# Mutating a minibinder against Deinococcus PqqD

The starting design was a helical, 69-residue minibinder aimed at PqqD, the pyrroloquinoline quinone biosynthesis peptide chaperone from Deinococcus. All structures and binding outcomes here were computed, not measured.

Target sequence: MTLRLYRGARLRYDRTRDQHVLLRAEEVTELNATAHEILSLCDGRTQAALVDELRSRYPQADPDDLAADVAEFLAEAHASQWVQRDGSGQDGAERAEPEQEGAGQDVTGHDGVGA

Starting design: SPFERALARFDRIFALYDAGRPEEAYRLWKELVRELRESGHMELLHRAYARSLLRKLKKDFPDIPDDEQ

This is the structural model for those sequences.
């Protein structure tokens, strides 16, 4: 499961308010520093990767507390349509992964279903 | 950013505490709380990093209020 801002949502810095904001559905929402930091890390990474990044930034913090804080925020952000979880952008018909260590191989032979 | 400045302050307070200078660490903690209140960034005290520091300080200063609750 990877994390991205909800479709059409954008982070901006509002210089007049001296404030980070989330722009979504023609609404402007002021963000505190915690919200802005976590939302900035919703760039296609997993939740585990987001927590790992915060652990590297805050090495003195209890890692379980960090993970719980992130989980709580993301649950609220998901409910408010600020963040979407994208771990299966396709239905159950997944294309075979064509990645091999050899460069230059043609990947057409690995699409065995649908196309 | 206010948050990067707060992080640097938290780090200094941790370092003072770990160096056996808890009264100095507590003095800086109080100054930081005052600054965060005045600047409107009290949410930073509810983050795991600040809660971890508060737990350390409470070993030597058990009367510190819990800001996170």
């Amino acid at each position: 499961m990877t994390l991205r801002l909800y479709r059409g949502a954008r982070l901006r810095y509002d210089r007049t308010r001296d404030q980070h904001v989330l722009l979504r559905a023609e609404e402007v929402t002021e963000l505190n520093a915690t919200a802005h930091e976590i939302l900035s890390l919703c760039d296609g990474r997993t939740q585990a990767a987001l927590v790992d990044e915060l652990r590297s930034r805050y090495p003195q913090a209890d890692p379980d507390d960090l993970a719980a804080d992130v989980a709580e925020f993301l649950a609220e952000a998901h409910a408010s349509q600020w963040v979407q979880r994208d771990g299966s952008g396709q239905d159950g018909a997944e294309r075979a992964e064509p990645e091999q260590e050899g460069a230059g191989q043609d990947v057409t032979g690995h699409d065995g279903v649908g196309a | 950013s206010p948050f990067e400045r707060a992080l640097a302050r938290f780090d200094r307070i941790f370092a003072l505490y770990d160096a056996g200078r808890p009264e100095e660490a507590y003095r800086l903690w109080k100054e930081l709380v005052r600054e965060l209140r005045e600047s409107g960034h009290m949410e930073l005290l509810h983050r795991a990093y600040a809660r971890s520091l508060l737990r350390k300080l409470k070993k030597d200063f058990p009367d510190i209020p819990d800001d996170e609750q």

The binder's helix 3 lay across the target's Tyr58–Asp62 loop and the helix carrying Asp65 and Asp69. Its helix 1 and the loop residue Glu43 added contacts, including some around target Ala33. Each trial mutated the template, meaning the best design so far, which was initially the starting design.

## Trial 1: Phe14Arg

Phe14, in binder helix 1, rested against target Gln60. By the model's reckoning, the Phe14Arg variant was a weaker binder than the template. It had no reliable pose, so new contacts could not be assigned. A flexible, charged chain may have been a poor substitute for the ring in this arrangement.

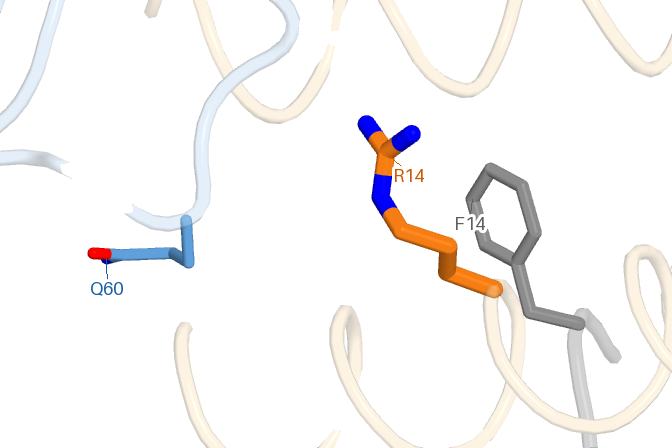
Phe14Arg beside target Gln60, with the old side chain gray, the new one orange and target residues blue. Only one of the repeated predictions is pictured each time, with dashes for its possible hydrogen bonds; some don't hold up in repeat predictions, and the text doesn't count them.

## Trial 2: Arg55Asn

Arg55, in helix 3, formed salt bridges with target Asp62 and Asp65. Carrying Arg55Asn, the binder was probably weaker than the template. Its placement was uncertain. Short, neutral asparagine presumably could not replace a positive charge beside these carboxylates.

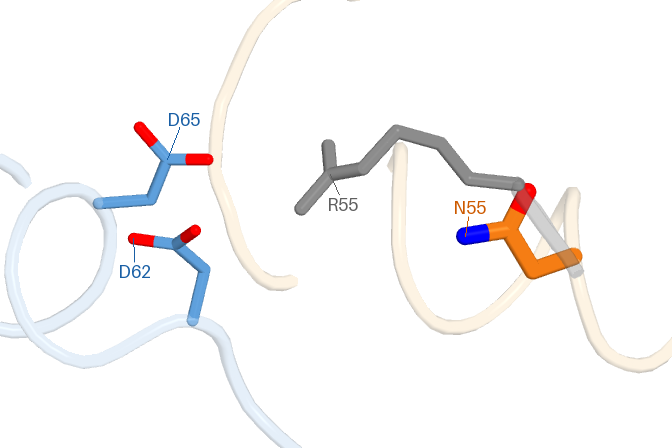
Arg55Asn with target Asp62 and Asp65.

## Trial 3: Phe14Ser

Serine replaced the helix 1 ring that touched target Gln60. Predicted binding with Phe14Ser worsened, and no dependable pose emerged. The starting arrangement may have needed more surface here than serine offers.

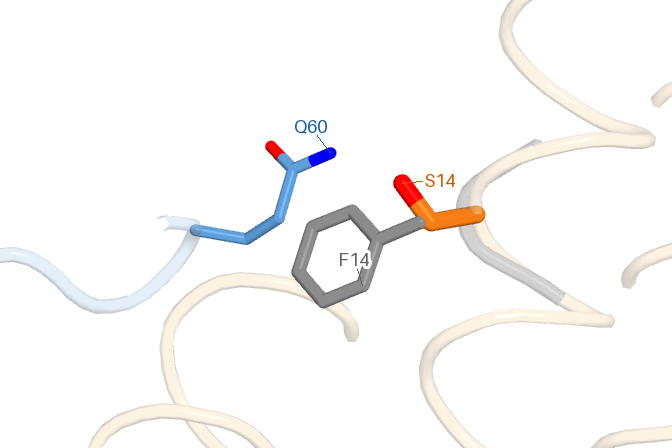
Phe14Ser, superimposed, with target Gln60.

## Trial 4: Glu43Asp and Arg51Gln

The binder's Glu43 touched target Asn32 and hydrogen-bonded to the Ala33 backbone, while Arg51 in helix 3 paired with target Asp65 and Asp69. The model rated the double variant a weaker binder than the template and could not place it reliably. Shorter reach at 43, lost charge at 51, or both could have been responsible.

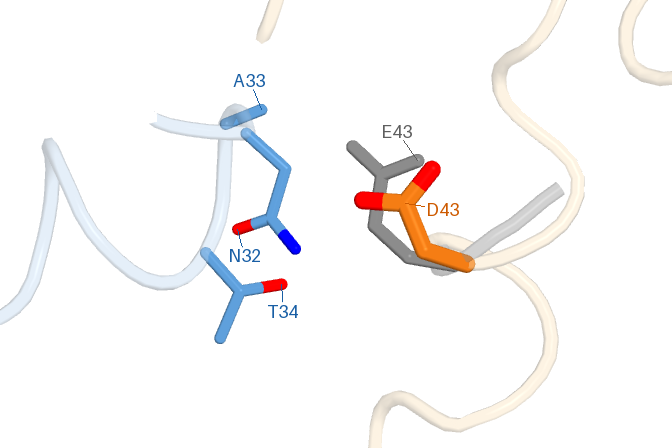
Glu43Asp, superimposed, with target Asn32, Ala33 and Thr34.

## Trial 5: Leu7Glu

Leu7, in helix 1, sat against target Tyr58. With Leu7Glu, the binder was expected to be weaker than the template. Its pose was unresolved, but a carboxylate is plausibly a poor neighbor for an aromatic face that leucine had covered.

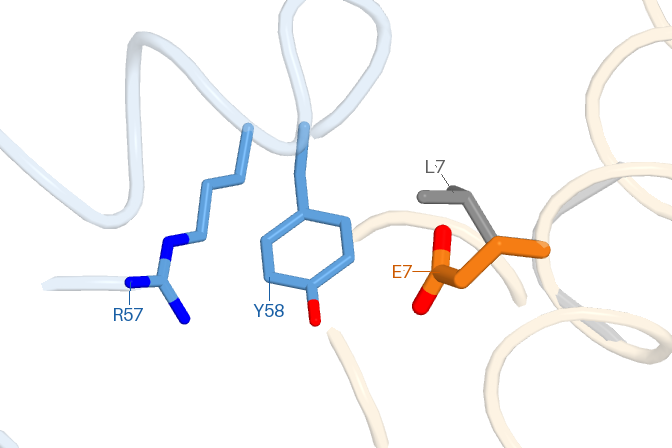
Leu7Glu, superimposed, with target Arg57 and Tyr58.

## Trial 6: Leu7Glu and Tyr49Phe

Leu7 touched target Tyr58, and Tyr49 in helix 3 lay along target Tyr58, Gln60 and Ala61. Modelled binding with both mutations worsened, again without a trustworthy pose. Leu7Glu had done the same alone, so this said little about removing the Tyr49 hydroxyl.

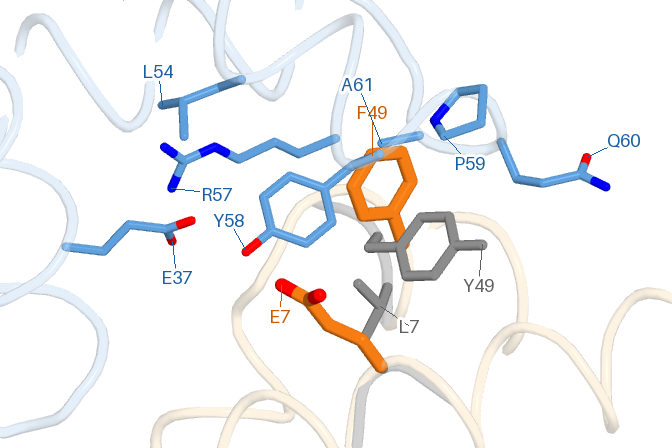
Leu7Glu and Tyr49Phe, superimposed, near target Tyr58, Gln60 and Ala61.

## Trial 7: Phe3Tyr

Phe3, early in helix 1, contacted target Ala33 and Glu37. The Phe3Tyr variant was computed to bind more weakly than the template. No firm placement was found. The added hydroxyl may have been hard to accommodate where a nonpolar ring had fitted.

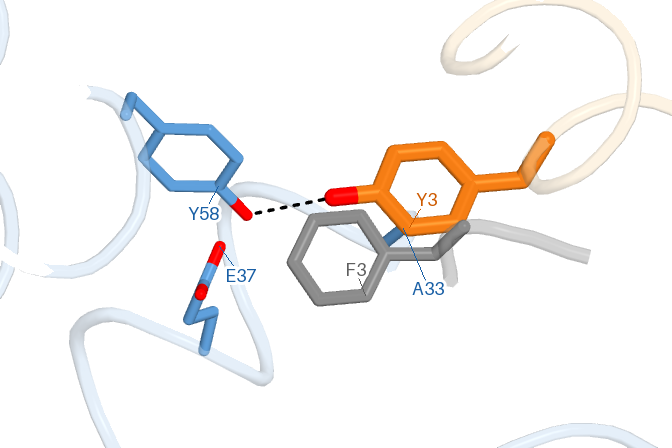
Phe3Tyr with target Ala33, Glu37 and Tyr58.

## Trial 8: Phe14Thr

Threonine took the place of Phe14, the helix 1 neighbor of target Gln60. Carrying Phe14Thr, the binder was probably weaker than the template. As with arginine and serine, the pose was uncertain, suggesting that the ring helped steady the starting arrangement.

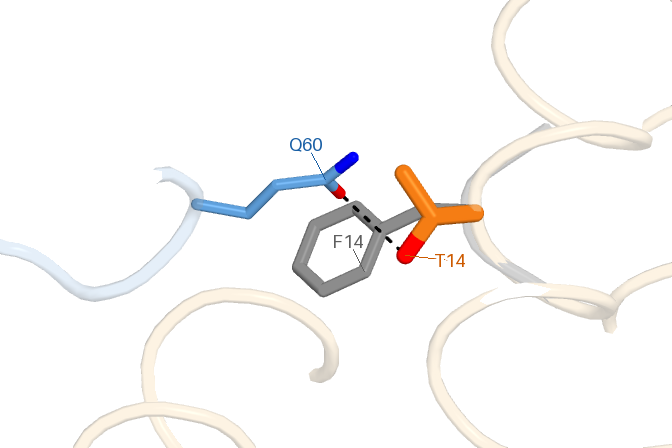
Phe14Thr with target Gln60.

## Trial 9: Ser52Asn

Ser52, in helix 3, touched target Ala61 and hydrogen-bonded to the Asp62 backbone. Predicted binding with Ser52Asn worsened, and the model settled on no clear pose. Asparagine may have been too large for such a close approach to the target's main chain.

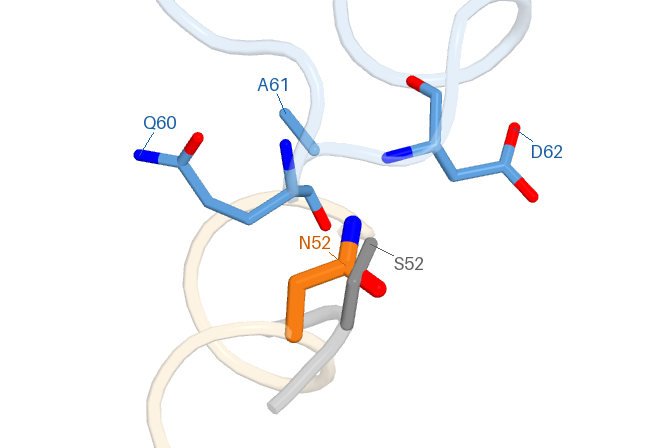
Ser52Asn with target Gln60, Ala61 and Asp62.

## Trial 10: Arg55Glu

This mutation reversed the charge of Arg55, the helix 3 partner of target Asp62 and Asp65. By the model's reckoning, the variant bound more weakly than the template, and it could not be placed reliably. Like asparagine, glutamate gave up the positive charge, and it probably added repulsion too.

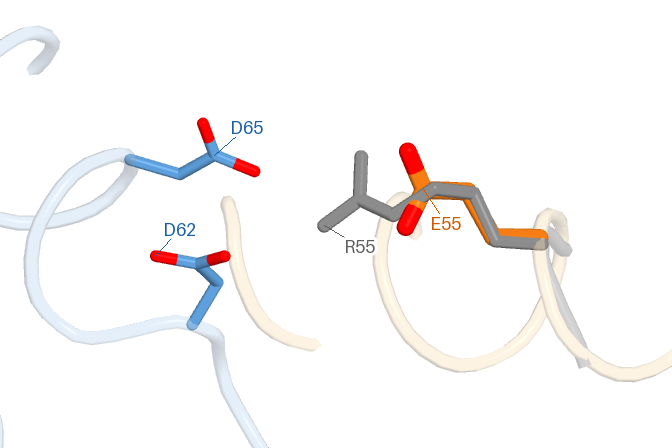
Arg55Glu, superimposed, with target Asp62 and Asp65.

## Trial 11: Leu44Met and Tyr49Val

In helix 3, Leu44 only grazed target Ala33, while Tyr49 lay along target Tyr58, Gln60 and Ala61. With both mutations, the binder was predicted to be far stronger than the template, and it became the new template.

The pose shifted. Met44 reached target Thr34, Ile38 and Asp69, while Val49 touched Ala61. The binder's Glu43 gained contact with target Ala33 and Thr34, and its Leu45 with Thr34. Binder Arg47 lost its salt bridge to target Glu37 and its hydrogen bond to Tyr58, and binder Ala48 left target Asp65. Flexible methionine may have settled between the target's helices while the smaller valine allowed the move, but neither mutation was tested alone.

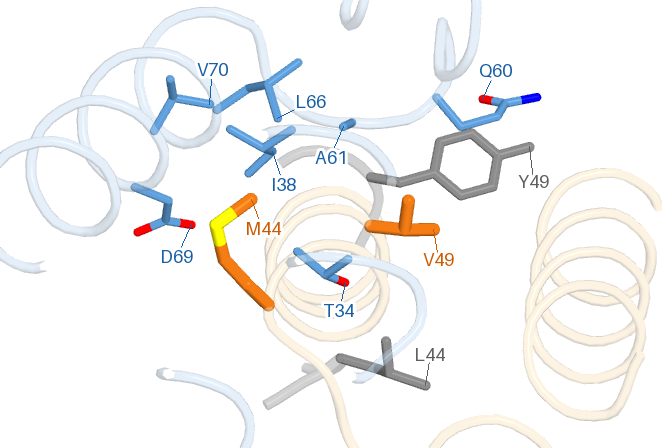
Leu44Met and Tyr49Val, superimposed, with target Thr34, Ile38, Ala61 and Asp69.

## Trial 12: Phe14Tyr

In the shifted pose, Phe14 of helix 1 still met target Gln60. Computed binding with Phe14Tyr worsened. Tyrosine kept that contact, so the contacts did not explain the decline.

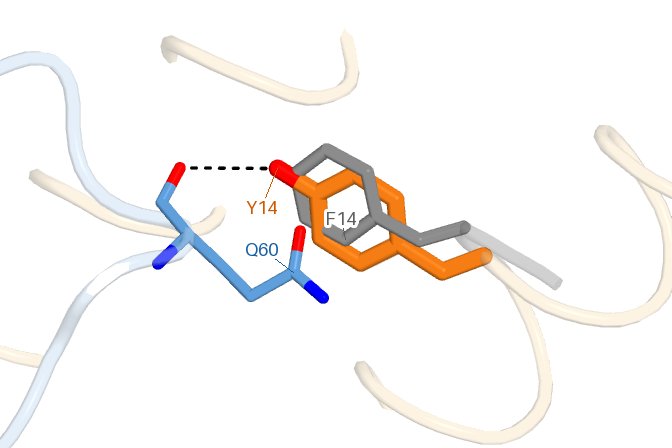
Phe14Tyr with target Gln60.

## Trial 13: Glu43Asp and Leu45Met

The binder's loop residue Glu43 touched target Asn32, Ala33 and Thr34, hydrogen-bonding to the backbone of the latter two and to the Thr34 side chain. Leu45, in helix 3, touched target Thr34 and Tyr58. The model judged the double variant a weaker binder than the template.

Asp43 kept only its contact and side-chain hydrogen bond with Thr34. Met45 touched target Tyr58 and Leu66, and binder Ser52 gained a hydrogen bond to the target's Asp62 backbone. Aspartate was perhaps too short to reach the backbone groups glutamate had held, though Met45 may have shared the cost.

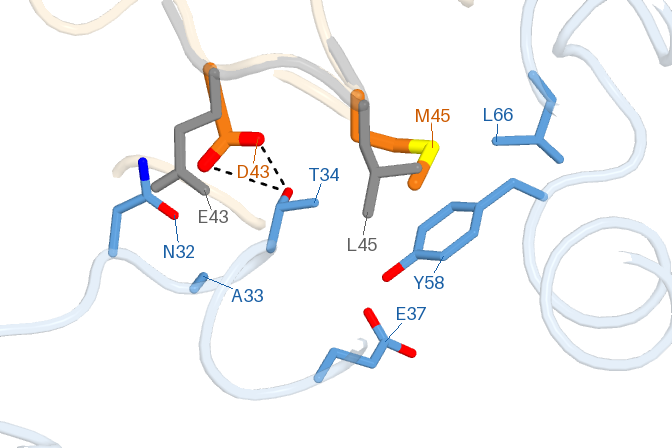
Glu43Asp and Leu45Met near target Asn32, Ala33, Thr34, Tyr58 and Leu66.

## Trial 14: Leu45Val

Leu45, in helix 3, contacted target Thr34 and Tyr58. Carrying Leu45Val, the binder was probably stronger than the template, which it replaced. Val45 touched only Tyr58, but binder Met44 now reached target Val70, and binder Ala48 gained contact with target Leu66 and a backbone-to-backbone hydrogen bond with Asp62. The smaller side chain likely let helix 3 sit closer.

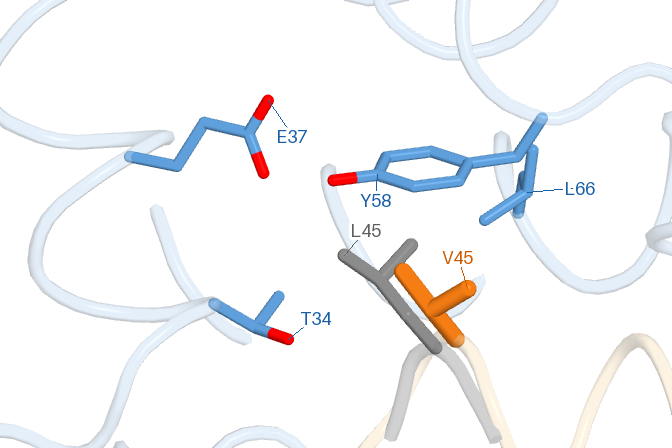
Leu45Val with target Thr34, Tyr58 and Leu66.

## Trial 15: Phe14Thr

The current template also had Phe14 of helix 1 against target Gln60. Predicted binding with Phe14Thr held about level, and the template was kept. Thr14 made no persistent target contact. The same mutation had hurt the starting design's prediction, so the reseated helix 3 may have made this contact dispensable.

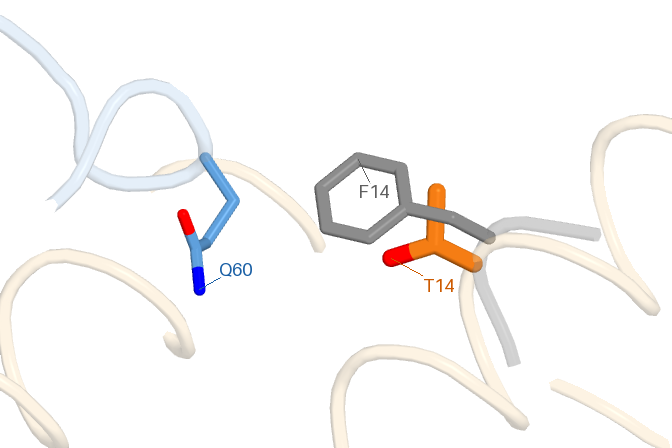
Phe14Thr beside target Gln60.

## Trial 16: Phe3Arg

Phe3, in helix 1, now lay against target Ala33 and Tyr58. By the model's reckoning, the Phe3Arg variant was a far weaker binder than the template. Arg3 touched Ala33, hydrogen-bonded to target Thr34 and Tyr58 and formed a salt bridge with Glu37, while binder Val49 lost contact with target Gln60. The new polar bonds may not have repaid the cost of stripping water from a charged group. As with tyrosine, added polarity seemed unsuited to this position.

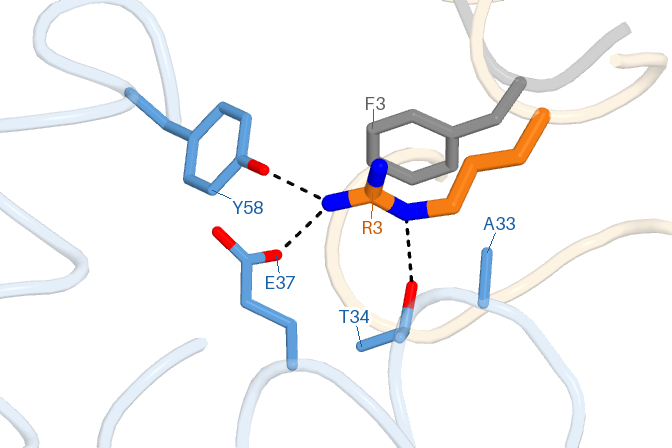
Phe3Arg with target Ala33, Thr34, Glu37 and Tyr58.

## Trial 17: Met44Trp

Met44, in helix 3, nestled among target Thr34, Ile38, Asp69 and Val70. With Met44Trp, the binder was expected to be far weaker than the template. Tryptophan kept those neighbors and added target Phe73, but binder Ala48 lost its Leu66 contact and its hydrogen bond with Asp62. The bulky, rigid ring probably propped helix 3 away from the target.

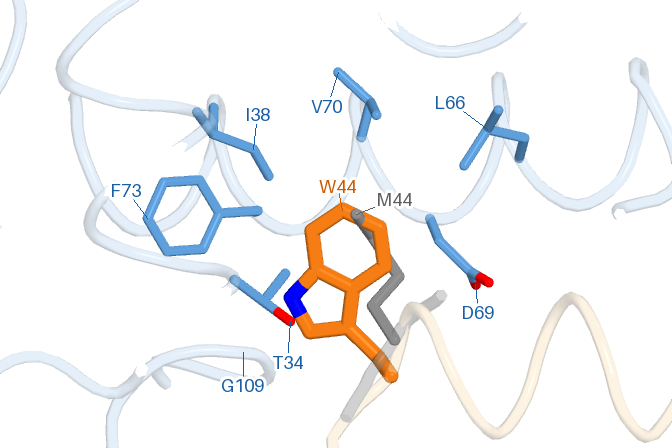
Met44Trp with target Thr34, Ile38, Asp69, Val70 and Phe73.

## Trial 18: Arg47Tyr and Arg51Phe

In helix 3, Arg47 had no lasting target contact and Arg51 only brushed target Asp65. Modelled binding with both mutations worsened sharply, leaving no reliable pose. Such sparse contacts did not explain the drop. Losing positive charge near an acidic surface or adding aromatic bulk may have mattered, and the two mutations could not be separated.

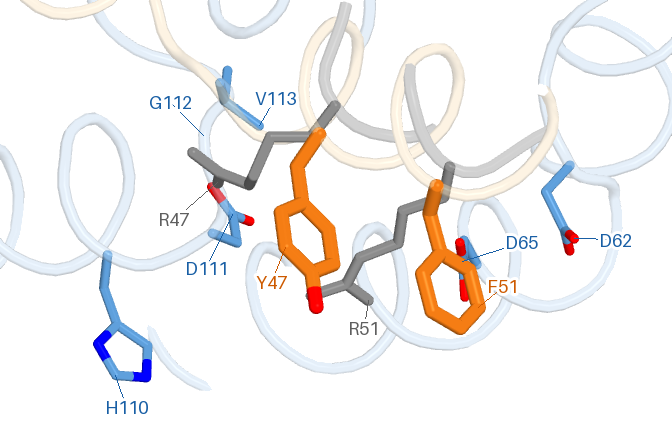
Arg47Tyr and Arg51Phe, superimposed, near target Asp62 and Asp65.

## Trial 19: Val49Leu

Val49, in helix 3, touched target Gln60 and Ala61. The Val49Leu variant was computed to be a stronger binder than the template and replaced it. Leucine kept the same partners, while binder Phe3 lost contact with target Tyr58 and binder Ala48 lost its hydrogen bond with Asp62. The contacts alone did not explain the gain. Leucine may have fitted the loop more snugly, and it generally suits helices better than valine.

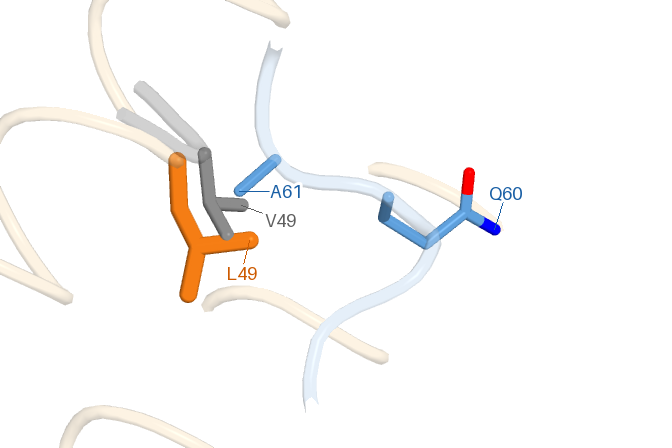
Val49Leu with target Gln60 and Ala61.

## The final design: Leu44Met, Leu45Val and Tyr49Leu

The design from trial 19 was the best overall. It had a confidently modelled interface and was predicted to bind far more strongly than the starting design.

Final design: SPFERALARFDRIFALYDAGRPEEAYRLWKELVRELRESGHMEMVHRALARSLLRKLKKDFPDIPDDEQ

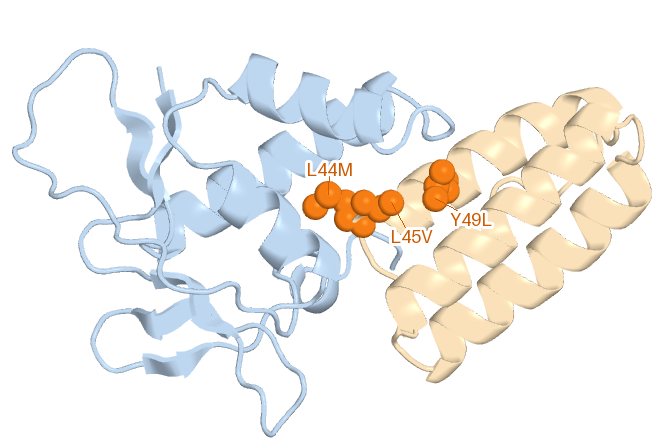
The final complex, with the target pale blue, the binder pale orange and the side chains of Met44, Val45 and Leu49 as orange spheres.

## What the predictions favored against PqqD

The predictions favored a closely seated helix 3 with modest nonpolar side chains: flexible Met44 against target Thr34, Ile38 and Asp69, compact Val45 against Tyr58, and Leu49 against Gln60 and Ala61. The binder's small Ala48 lay against target Leu66.

Polar residues flanked this core. The binder's Glu43 had the length to hydrogen-bond with the backbone of target Ala33 and Thr34, and its small Ser52 did the same at Gln60 and Asp62. Positive charge suited the acidic patch, with binder Arg55 pairing with target Asp62 and Asp65, and binder Arg51 with Asp65. On helix 1, the predictions preferred nonpolar Phe3 and Leu7 against target Ala33 and Tyr58, respectively, while Phe14 could give way to threonine once helix 3 had been reseated.

The predictions disfavored tryptophan at binder position 44, asparagine at 52, added polarity at 3 or 7, loss of positive charge at 55, and aromatics at 47 and 51 together. Extra contacts at one position did not ensure better predicted binding, particularly when helix 3 lost contacts elsewhere.